# Substitutions in a nanobody directed at the FMN reductase SfnF

The target was the NADH-dependent FMN reductase SfnF from Pseudomonas putida.

Target sequence: MNTSVIRVVVVSGSLRAPSRTHGLLQALVEKLQARLSNLDVHWVRIAELCSALSGSLERDTASADLQLHLQAIEQADLLLVGSPVYRASYTGLFKHLFDLVDHQSLRGVPVVLAATGGSERHALMIDHQLRPLFAFFQAHTLPYGLYASVEAFDQHHLVEPAQFERIERVLDTVSAFFQIPVASAA

Starting nanobody, numbered sequentially along the chain: QVQLQESGGGLVQPGGSLRLSCAASGFTISDHRMYWVRQAPEKGLEWVSVIMRLGIPAYYADSVKGRFTVSRDNAKNTLYLQMNSLKPEDAAQYYCAKLGTGSSSSGLDVRGQGTQVTVSS

Predicted structure:
Amino acid sequence: MNTSVIRVVVVSGSLRAPSRTHGLLQALVEKLQARLSNLDVHWVRIAELCSALSGSLERDTASADLQLHLQAIEQADLLLVGSPVYRASYTGLFKHLFDLVDHQSLRGVPVVLAATGGSERHALMIDHQLRPLFAFFQAHTLPYGLYASVEAFDQHHLVEPAQFERIERVLDTVSAFFQIPVASAA
Amino acid sequence: QVQLQESGGGLVQPGGSLRLSCAASGFTISDHRMYWVRQAPEKGLEWVSVIMRLGIPAYYADSVKGRFTVSRDNAKNTLYLQMNSLKPEDAAQYYCAKLGTGSSSSGLDVRGQGTQVTVSS
Repeated sequence: MNTSVIRVVVVSGSLRAPSRTHGLLQALVEKLQARLSNLDVHWVRIAELCSALSGSLERDTASADLQLHLQAIEQADLLLVGSPVYRASYTGLFKHLFDLVDHQSLRGVPVVLAATGGSERHALMIDHQLRPLFAFFQAHTLPYGLYASVEAFDQHHLVEPAQFERIERVLDTVSAFFQIPVASAA
Repeated sequence: QVQLQESGGGLVQPGGSLRLSCAASGFTISDHRMYWVRQAPEKGLEWVSVIMRLGIPAYYADSVKGRFTVSRDNAKNTLYLQMNSLKPEDAAQYYCAKLGTGSSSSGLDVRGQGTQVTVSS
């Protein structure tokens, strides 16, 4: 019997809503929820936190709501993080959020890395920008990242079948971290 | 009140073994990632190991990988560190910890007195 709730935290680095980055992460969450019944999903949407983040230089003076988001990230069993590509990198407020996360809190935590951009040339953002950031934290970044260009979406909803197949492969690697269901899902 | 009490340290020859214990009270260790850290003279705290709440159970610093094993006994609310093939550079005060809470906490919540490991030929 496994009654433990898996704490999943999803960080969307987009500065606007609606966004393709949120849409990609939402598709990932929906497929994860289809595999696992016992999840607690907590969203951290930078678009909803812009003022709080911009006004916070130090963890100790951050608003109570921002503190709750930071604590959720620090206590996550699984992180799903995504950002649109801005100037070959993640958004500045995405970085700033992680500047406030305790640097010792993410050791060994599995992380799925995602990005969205205008062209396939930006897919390198995952390995050149996101992966080194989480390597600093000594997090367990998964070998597959998810990159979706604008062609993968209808408006802000992921529609491309190949992307859903990539999501399933990513989630196979996630299942290795939890003592549930890889074998039963086969 | 959260309390952590480390024990099991001592004097051992190079190549020897020790098993450290960390008895926790005031919280349930199975709800947390739990950490071992150590401090040698004139050095800051060095991370040694983490045992995860779910998933792959443990990760280790490169300097101890293959020699140390972290485990826990949830019924006793106790964390363990089995230390094999001890080297002189492993000599340190060892502490267990969880992440701190609240706005002023920015790191590992080291609360116990620690337990001294001494390795001498």

All structures and binding outcomes below were predicted by computer, and none was measured.

1. p.Arg53His with p.Ile56Val — predicted call: far worse than the starting design. In the binder's CDR2, Arg53 had formed a salt bridge with target Asp77 and a hydrogen bond to the backbone of target Val5, while Ile56 had rested against target Phe177. The variant could not be placed reliably on the target, and the two substitutions could not be judged separately.

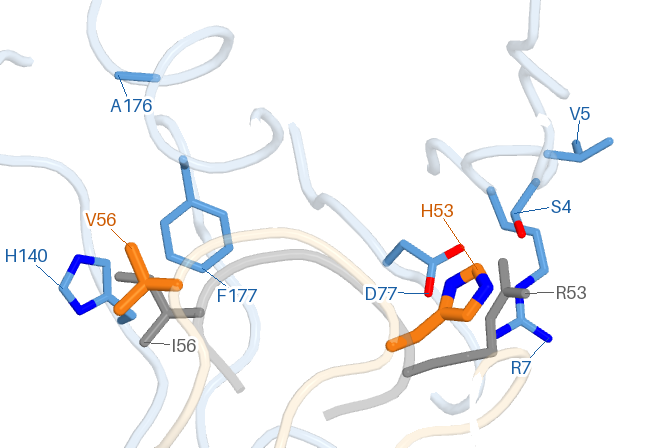
Close-up of p.Arg53His and p.Ile56Val, with old side chains gray, new ones orange and target residues, including Val5, Asp77 and Phe177, blue. The close-ups each come from a single predicted structure, whose polar contacts are dashed; only those that persist from model to model count as bonds in the text.

2. Applied to the running best, still the starting design, p.Asp31Lys with p.Arg53Glu was predicted to disfavor binding strongly. No dependable pose emerged. Charge repulsion was plausible at both sites, since binder position 53 had faced target Asp77, and Asp31 in CDR1 had grazed target Arg7.

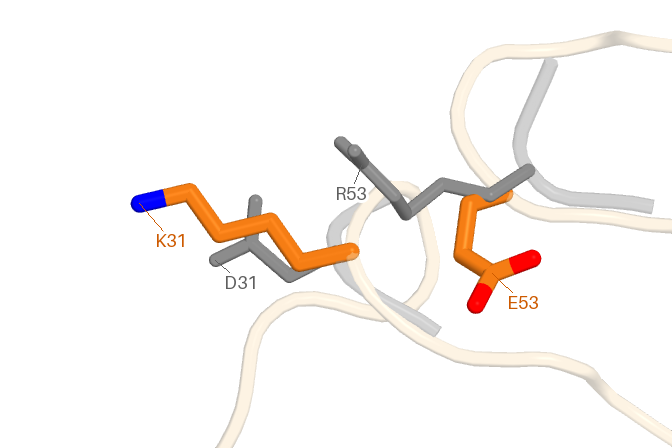
The p.Arg53Glu and p.Asp31Lys sites, with the old binder overlaid on the new pose.

3. The p.Ile56Ser variant was about equal to the running best in predicted binding and was not kept. Serine gave up the packing and backbone hydrogen bond with target Phe177 and bonded to target Gln179 instead. A hydrophobic side chain therefore seemed dispensable here.

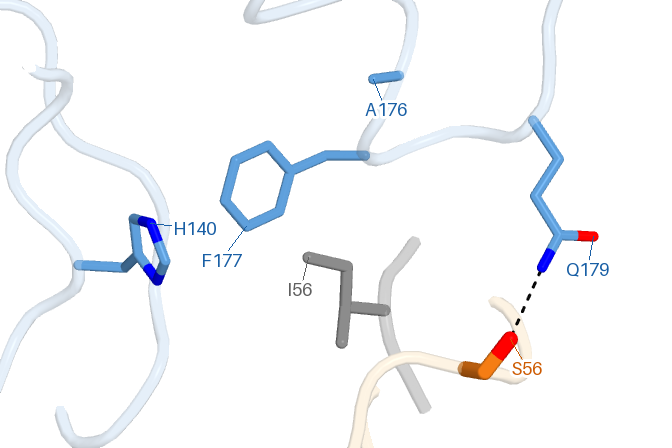
Substitution p.Ile56Ser beside target His140, Phe177 and Gln179.

4. With p.Tyr35Ala and p.Ser106Tyr, the binder was predicted to hold the target less firmly. Its Tyr35 had brushed target Gln104 and Ser105, whereas alanine made no lasting contact. The new Tyr106 in CDR3 lay against target Gln104, the pose shifted, and binder Arg33 lost its contacts with target Ala76 and Val109. Either substitution could have been responsible.

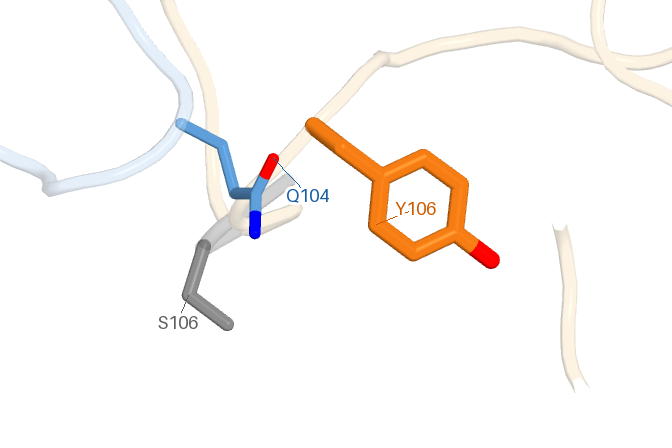
Substitution p.Ser106Tyr with target Gln104, the old binder overlaid on the new pose.

5. p.Asp31Tyr with p.Arg53Gly — predicted call: far worse. Glycine had no side chain to replace the salt bridge to target Asp77, and the complex could not be modelled with confidence. Loss of binder Arg53 was again suspected, though again it had not changed alone.

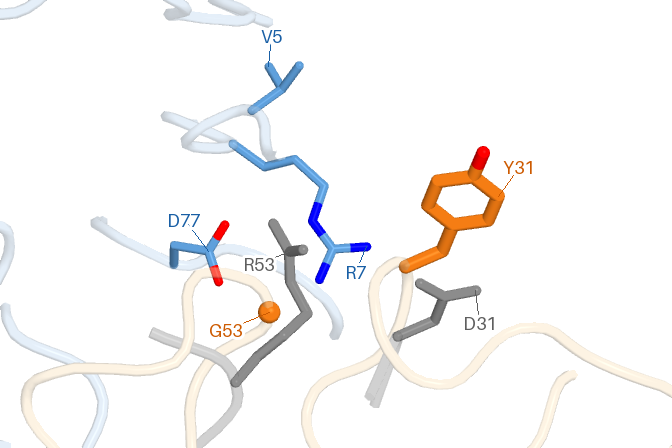
Substitutions p.Arg53Gly and p.Asp31Tyr with target Val5, Arg7 and Asp77.

6. Applied to the running best, p.Ser106Gly was roughly neutral for predicted binding and was not kept. Like serine, glycine only skimmed the target. Binder Ser105 gained hydrogen bonds to target Arg59 and Gln71, perhaps offsetting the lost bond from binder Gly107 to target Asp102.

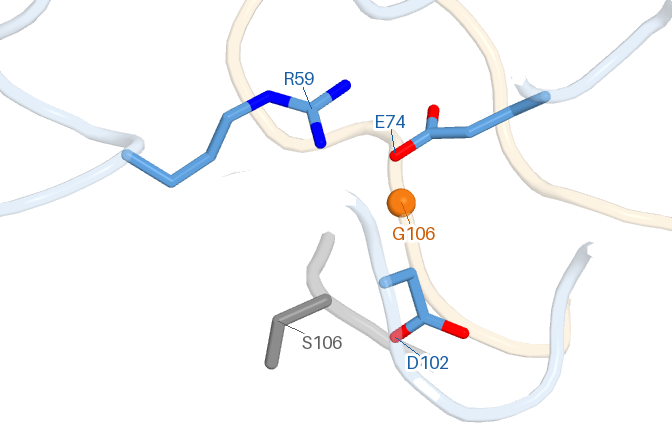
Substitution p.Ser106Gly near target Arg59, Glu74 and Asp102.

7. The p.Leu108Glu variant was a weaker predicted binder than the running best. Leucine had lightly touched target Gln104, but glutamate found no steady partner. The pose moved, parting binder Leu99 from target Ser105 and binder Gly107 from target Asp102, which suggested that a charge here unsettled CDR3.

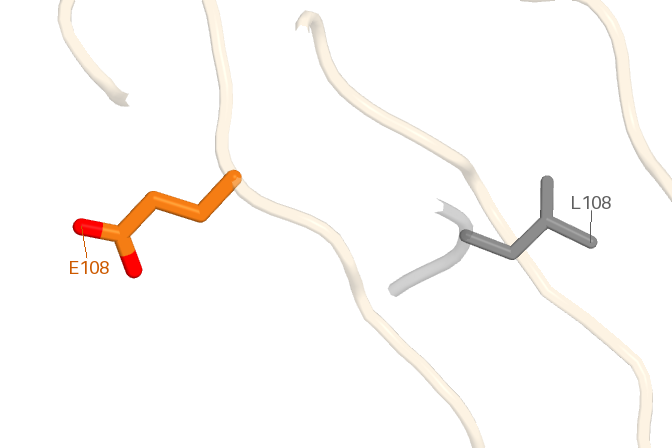
The p.Leu108Glu site, with the old binder superimposed on the new pose.

8. With p.Arg33Gly, the binder was expected to hold the target far less firmly. The arginine had hydrogen-bonded to the target backbone at Glu74, Ala76 and Ser105 and leaned on target Val109. Without it, no reliable pose was found. Backbone carbonyls accept hydrogen bonds, so this site probably needed a long side chain able to donate them.

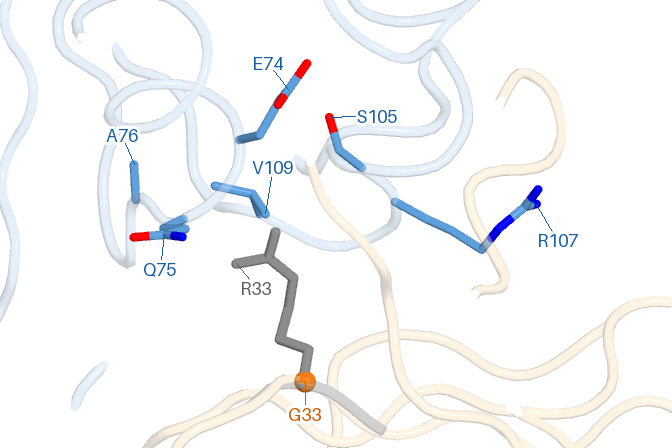
Substitution p.Arg33Gly among target Glu74, Ala76, Ser105 and Val109.

9. p.Arg53Tyr — predicted call: far worse. This design isolated binder position 53, and it too lacked a trustworthy pose. Tyrosine offered bulk but no positive charge for target Asp77. Arginine's salt bridge and backbone bond evidently outweighed any repulsion from nearby target Arg7.

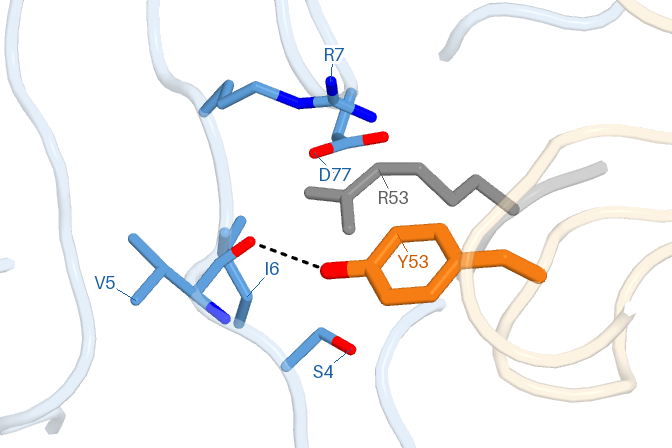
Substitution p.Arg53Tyr beside target Val5, Arg7 and Asp77.

10. Applied to the running best, p.Ile56Asn slightly favored predicted binding and was carried forward. Isoleucine's contacts with target Phe177 disappeared, and asparagine made no persistent ones of its own. The contacts did not explain the small gain.

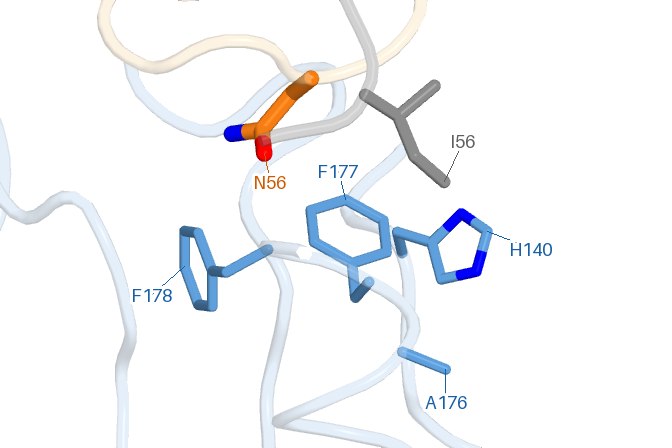
Substitution p.Ile56Asn with target His140, Phe177 and Phe178.

11. The variant with p.Ile29Leu and p.Asp31Glu was much like the running best in predicted binding and was set aside. Binder position 29 had no steady target contact before or after, and Glu31, like aspartate, only grazed target Arg7. Contacts were exchanged elsewhere with no apparent net effect.

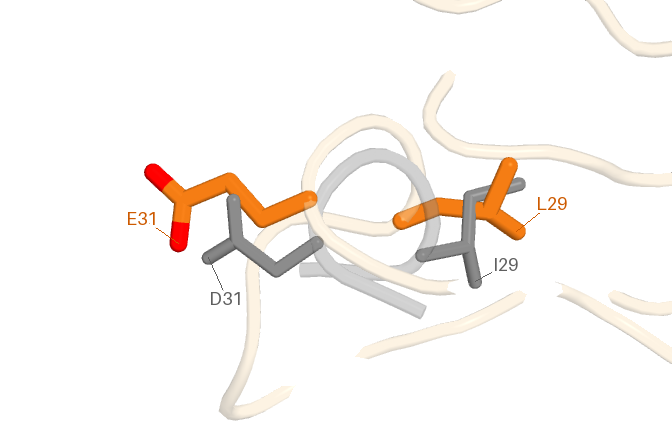
The binder's p.Asp31Glu and p.Ile29Leu sites.

12. With p.Asp31Glu and p.Arg33Lys, the binder was predicted to hold the target more firmly, and both were carried forward. Lys33 kept the bonds to the target backbone at Glu74 and Ser105, though not the contacts with target Ala76 and Val109. Binder Tyr35 gained a hydrogen bond to the backbone of target Gln104. Because binder Glu31 remained peripheral, the slimmer lysine was the likelier cause, but it was not tested alone.

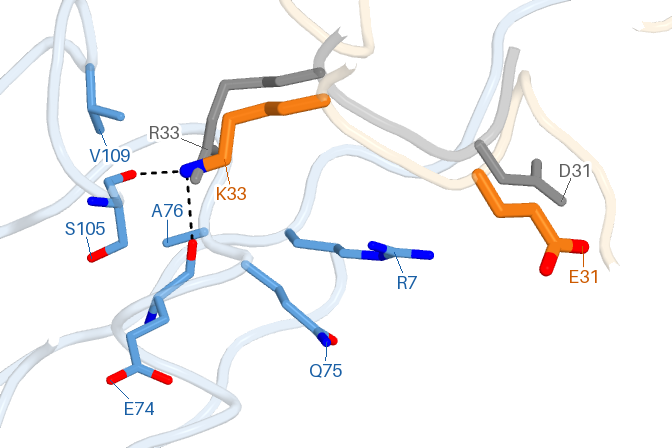
Substitutions p.Arg33Lys and p.Asp31Glu with target Arg7, Glu74 and Ser105.

13. p.Glu31Asp with p.Pro57Leu — predicted call: no appreciable difference, so neither was kept. Binder Asp31 formed a salt bridge with target Arg7, and Leu57, unlike proline, settled against target Pro110 and Phe177. Meanwhile binder Met52 and Leu54 lost their packing with target Val109 and Ile6, respectively, which may have cancelled those gains.

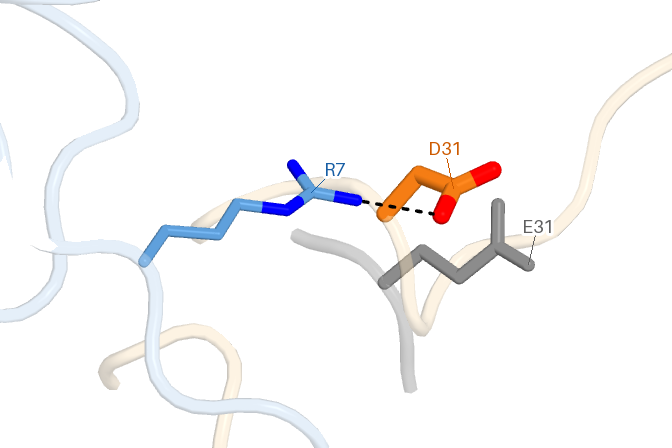
Substitution p.Glu31Asp beside target Arg7.

14. Applied to the running best, p.Ile29Leu with p.Ser106His slightly favored predicted binding, and both were retained. Where serine had only brushed target Asp102, the larger histidine lay against target Arg59 and hydrogen-bonded to target Asp60. Binder Gly107 lost its bond to target Asp102, and Leu29 made no steady contact. Histidine's reach may have helped, although its effect was not isolated.

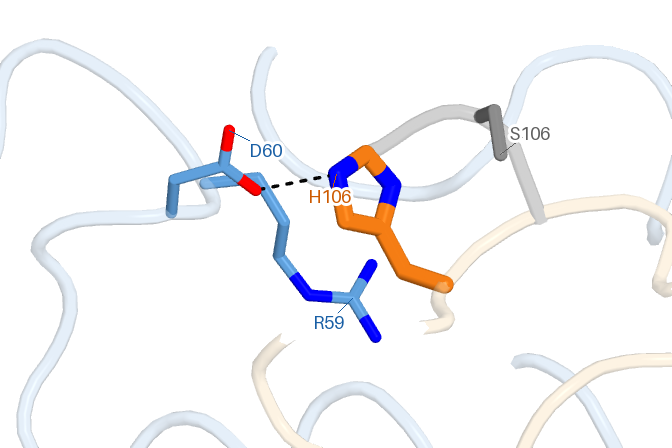
Substitution p.Ser106His with target Arg59 and Asp60, the old binder overlaid on the new pose.

15. The p.Gly107Asn variant was a weaker predicted binder than the running best. Asparagine added hydrogen bonds to target Glu74 and Asp102, where glycine had made little contact. However, binder Leu54 and His106 lost their packing with target Phe178 and Arg59, and binder Tyr59 lost its bond to target Gly108. The local gain apparently cost more elsewhere.

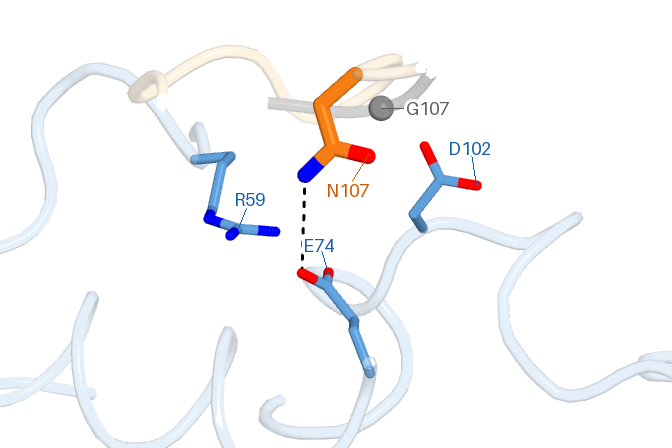
Substitution p.Gly107Asn among target Arg59, Glu74 and Asp102.

16. With p.Pro57Gly, the binder was predicted to hold the target more firmly and became the running best. Neither residue steadily touched the target, but binder Asn56 now bonded to the backbone of target Phe177, and binder Gly107 regained target Asp102. Removing the rigid proline may have let CDR2 settle. Since leucine had brought no gain in design 13, albeit with a second substitution, glycine's flexibility possibly mattered.

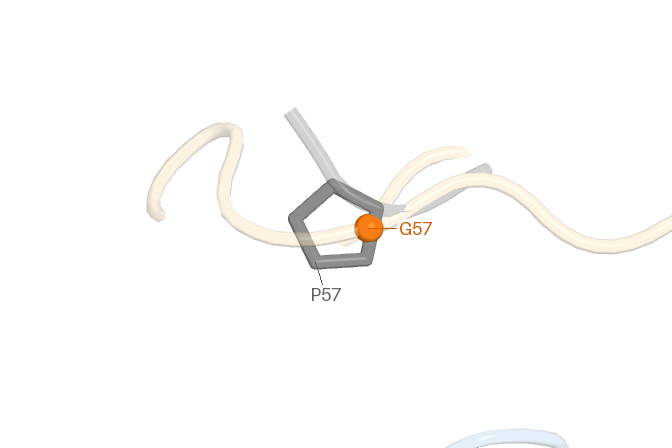
The p.Pro57Gly site in the binder.

17. p.Leu54Thr — predicted call: far worse. Leucine had nestled against target Ile6, Asp77 and Phe178, whereas threonine met target Ile180 instead. Binder Tyr35, Met52 and Asn56 also lost contacts. The shorter, polar side chain probably could not fill this largely hydrophobic site.

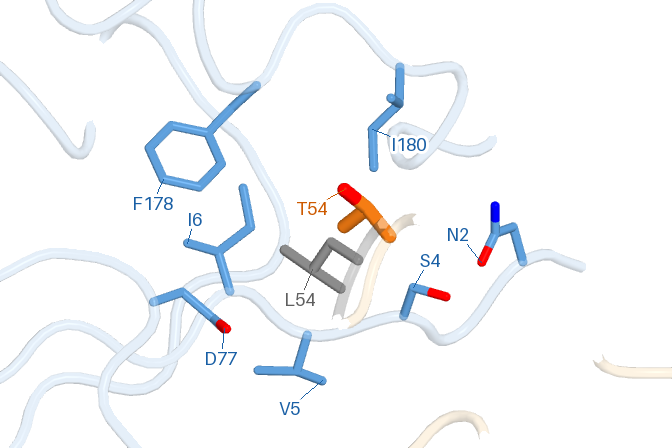
Substitution p.Leu54Thr with target Ile6, Asp77, Phe178 and Ile180.

18. Applied to the running best, p.Tyr35Ser strongly disfavored predicted binding. The hydrogen bond to the backbone of target Gln104 vanished, as did the packing of binder Leu54 and Leu99 against target Ile6 and Ser105. Serine retained a hydroxyl group but presumably lacked the reach and bulk of the aromatic ring.

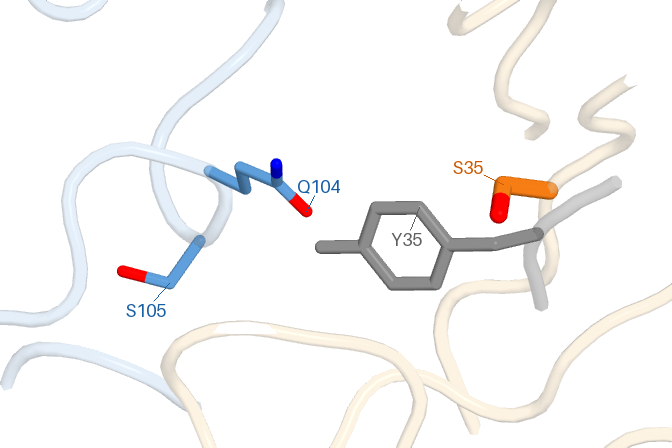
Substitution p.Tyr35Ser beside target Gln104 and Ser105.

19. The variant with p.Lys33Arg and p.His106Gly was a weaker predicted binder than the running best. Arginine kept the bonds to target Glu74 and Ser105, but binder Tyr35 lost its bond to target Gln104, reversing the change in design 12. Binder position 106 made only glancing contacts before and after. This pattern fitted a preference for lysine, although the paired substitution left the cause uncertain.

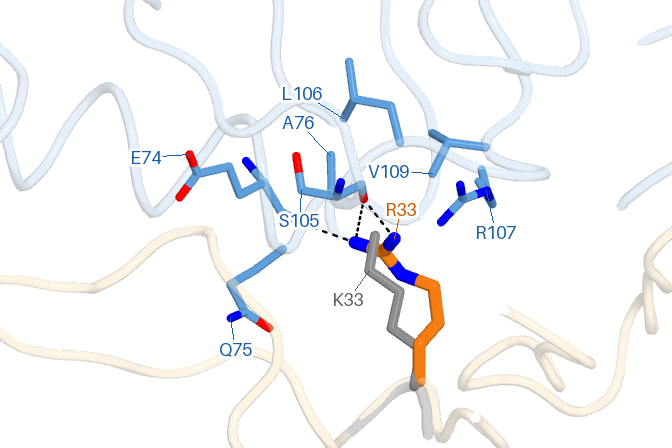
Substitution p.Lys33Arg among target Glu74, Ala76, Ser105 and Val109.

The overall best was design 16, carrying p.Ile29Leu, p.Asp31Glu, p.Arg33Lys, p.Ile56Asn, p.Pro57Gly and p.Ser106His. Its interface was modelled with confidence, and its predicted binding was far better than that of the starting design.

Final sequence: QVQLQESGGGLVQPGGSLRLSCAASGFTLSEHKMYWVRQAPEKGLEWVSVIMRLGNGAYYADSVKGRFTVSRDNAKNTLYLQMNSLKPEDAAQYYCAKLGTGSSSHGLDVRGQGTQVTVSS

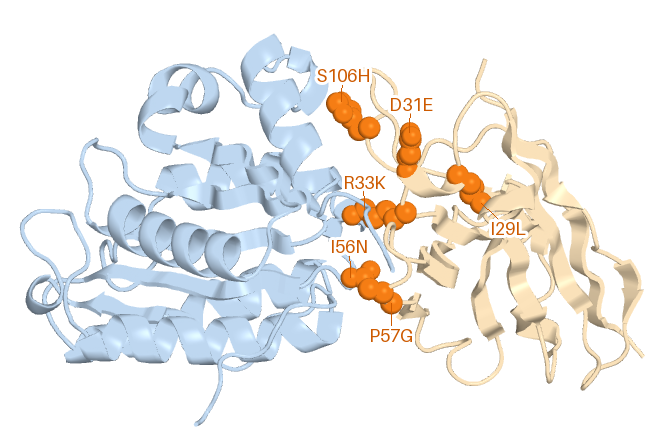
The final complex, with the target pale blue, the binder pale orange and side chains that differ from the start as orange spheres.

The predictions favored an interface carried by four binder positions. Position 53 called for arginine, paired with target Asp77 and bonded to the backbone of target Val5. Position 33 called for a long, positively charged donor to the target backbone at Glu74 and Ser105, probably lysine in preference to arginine. Leucine at 54 suited target Ile6 and Phe178, and tyrosine at 35 reached the backbone of target Gln104. Around this core, the predictions favored glycine at binder position 57 and, slightly, asparagine at 56, while positions 29, 31 and 106 tolerated some variation.

They disfavored replacing binder Arg53, putting small side chains at 33, 35 or 54, enlarging Gly107 to asparagine, or placing glutamate at 108. New peripheral contacts brought no predicted benefit in designs where the packing of binder Leu54 was loosened.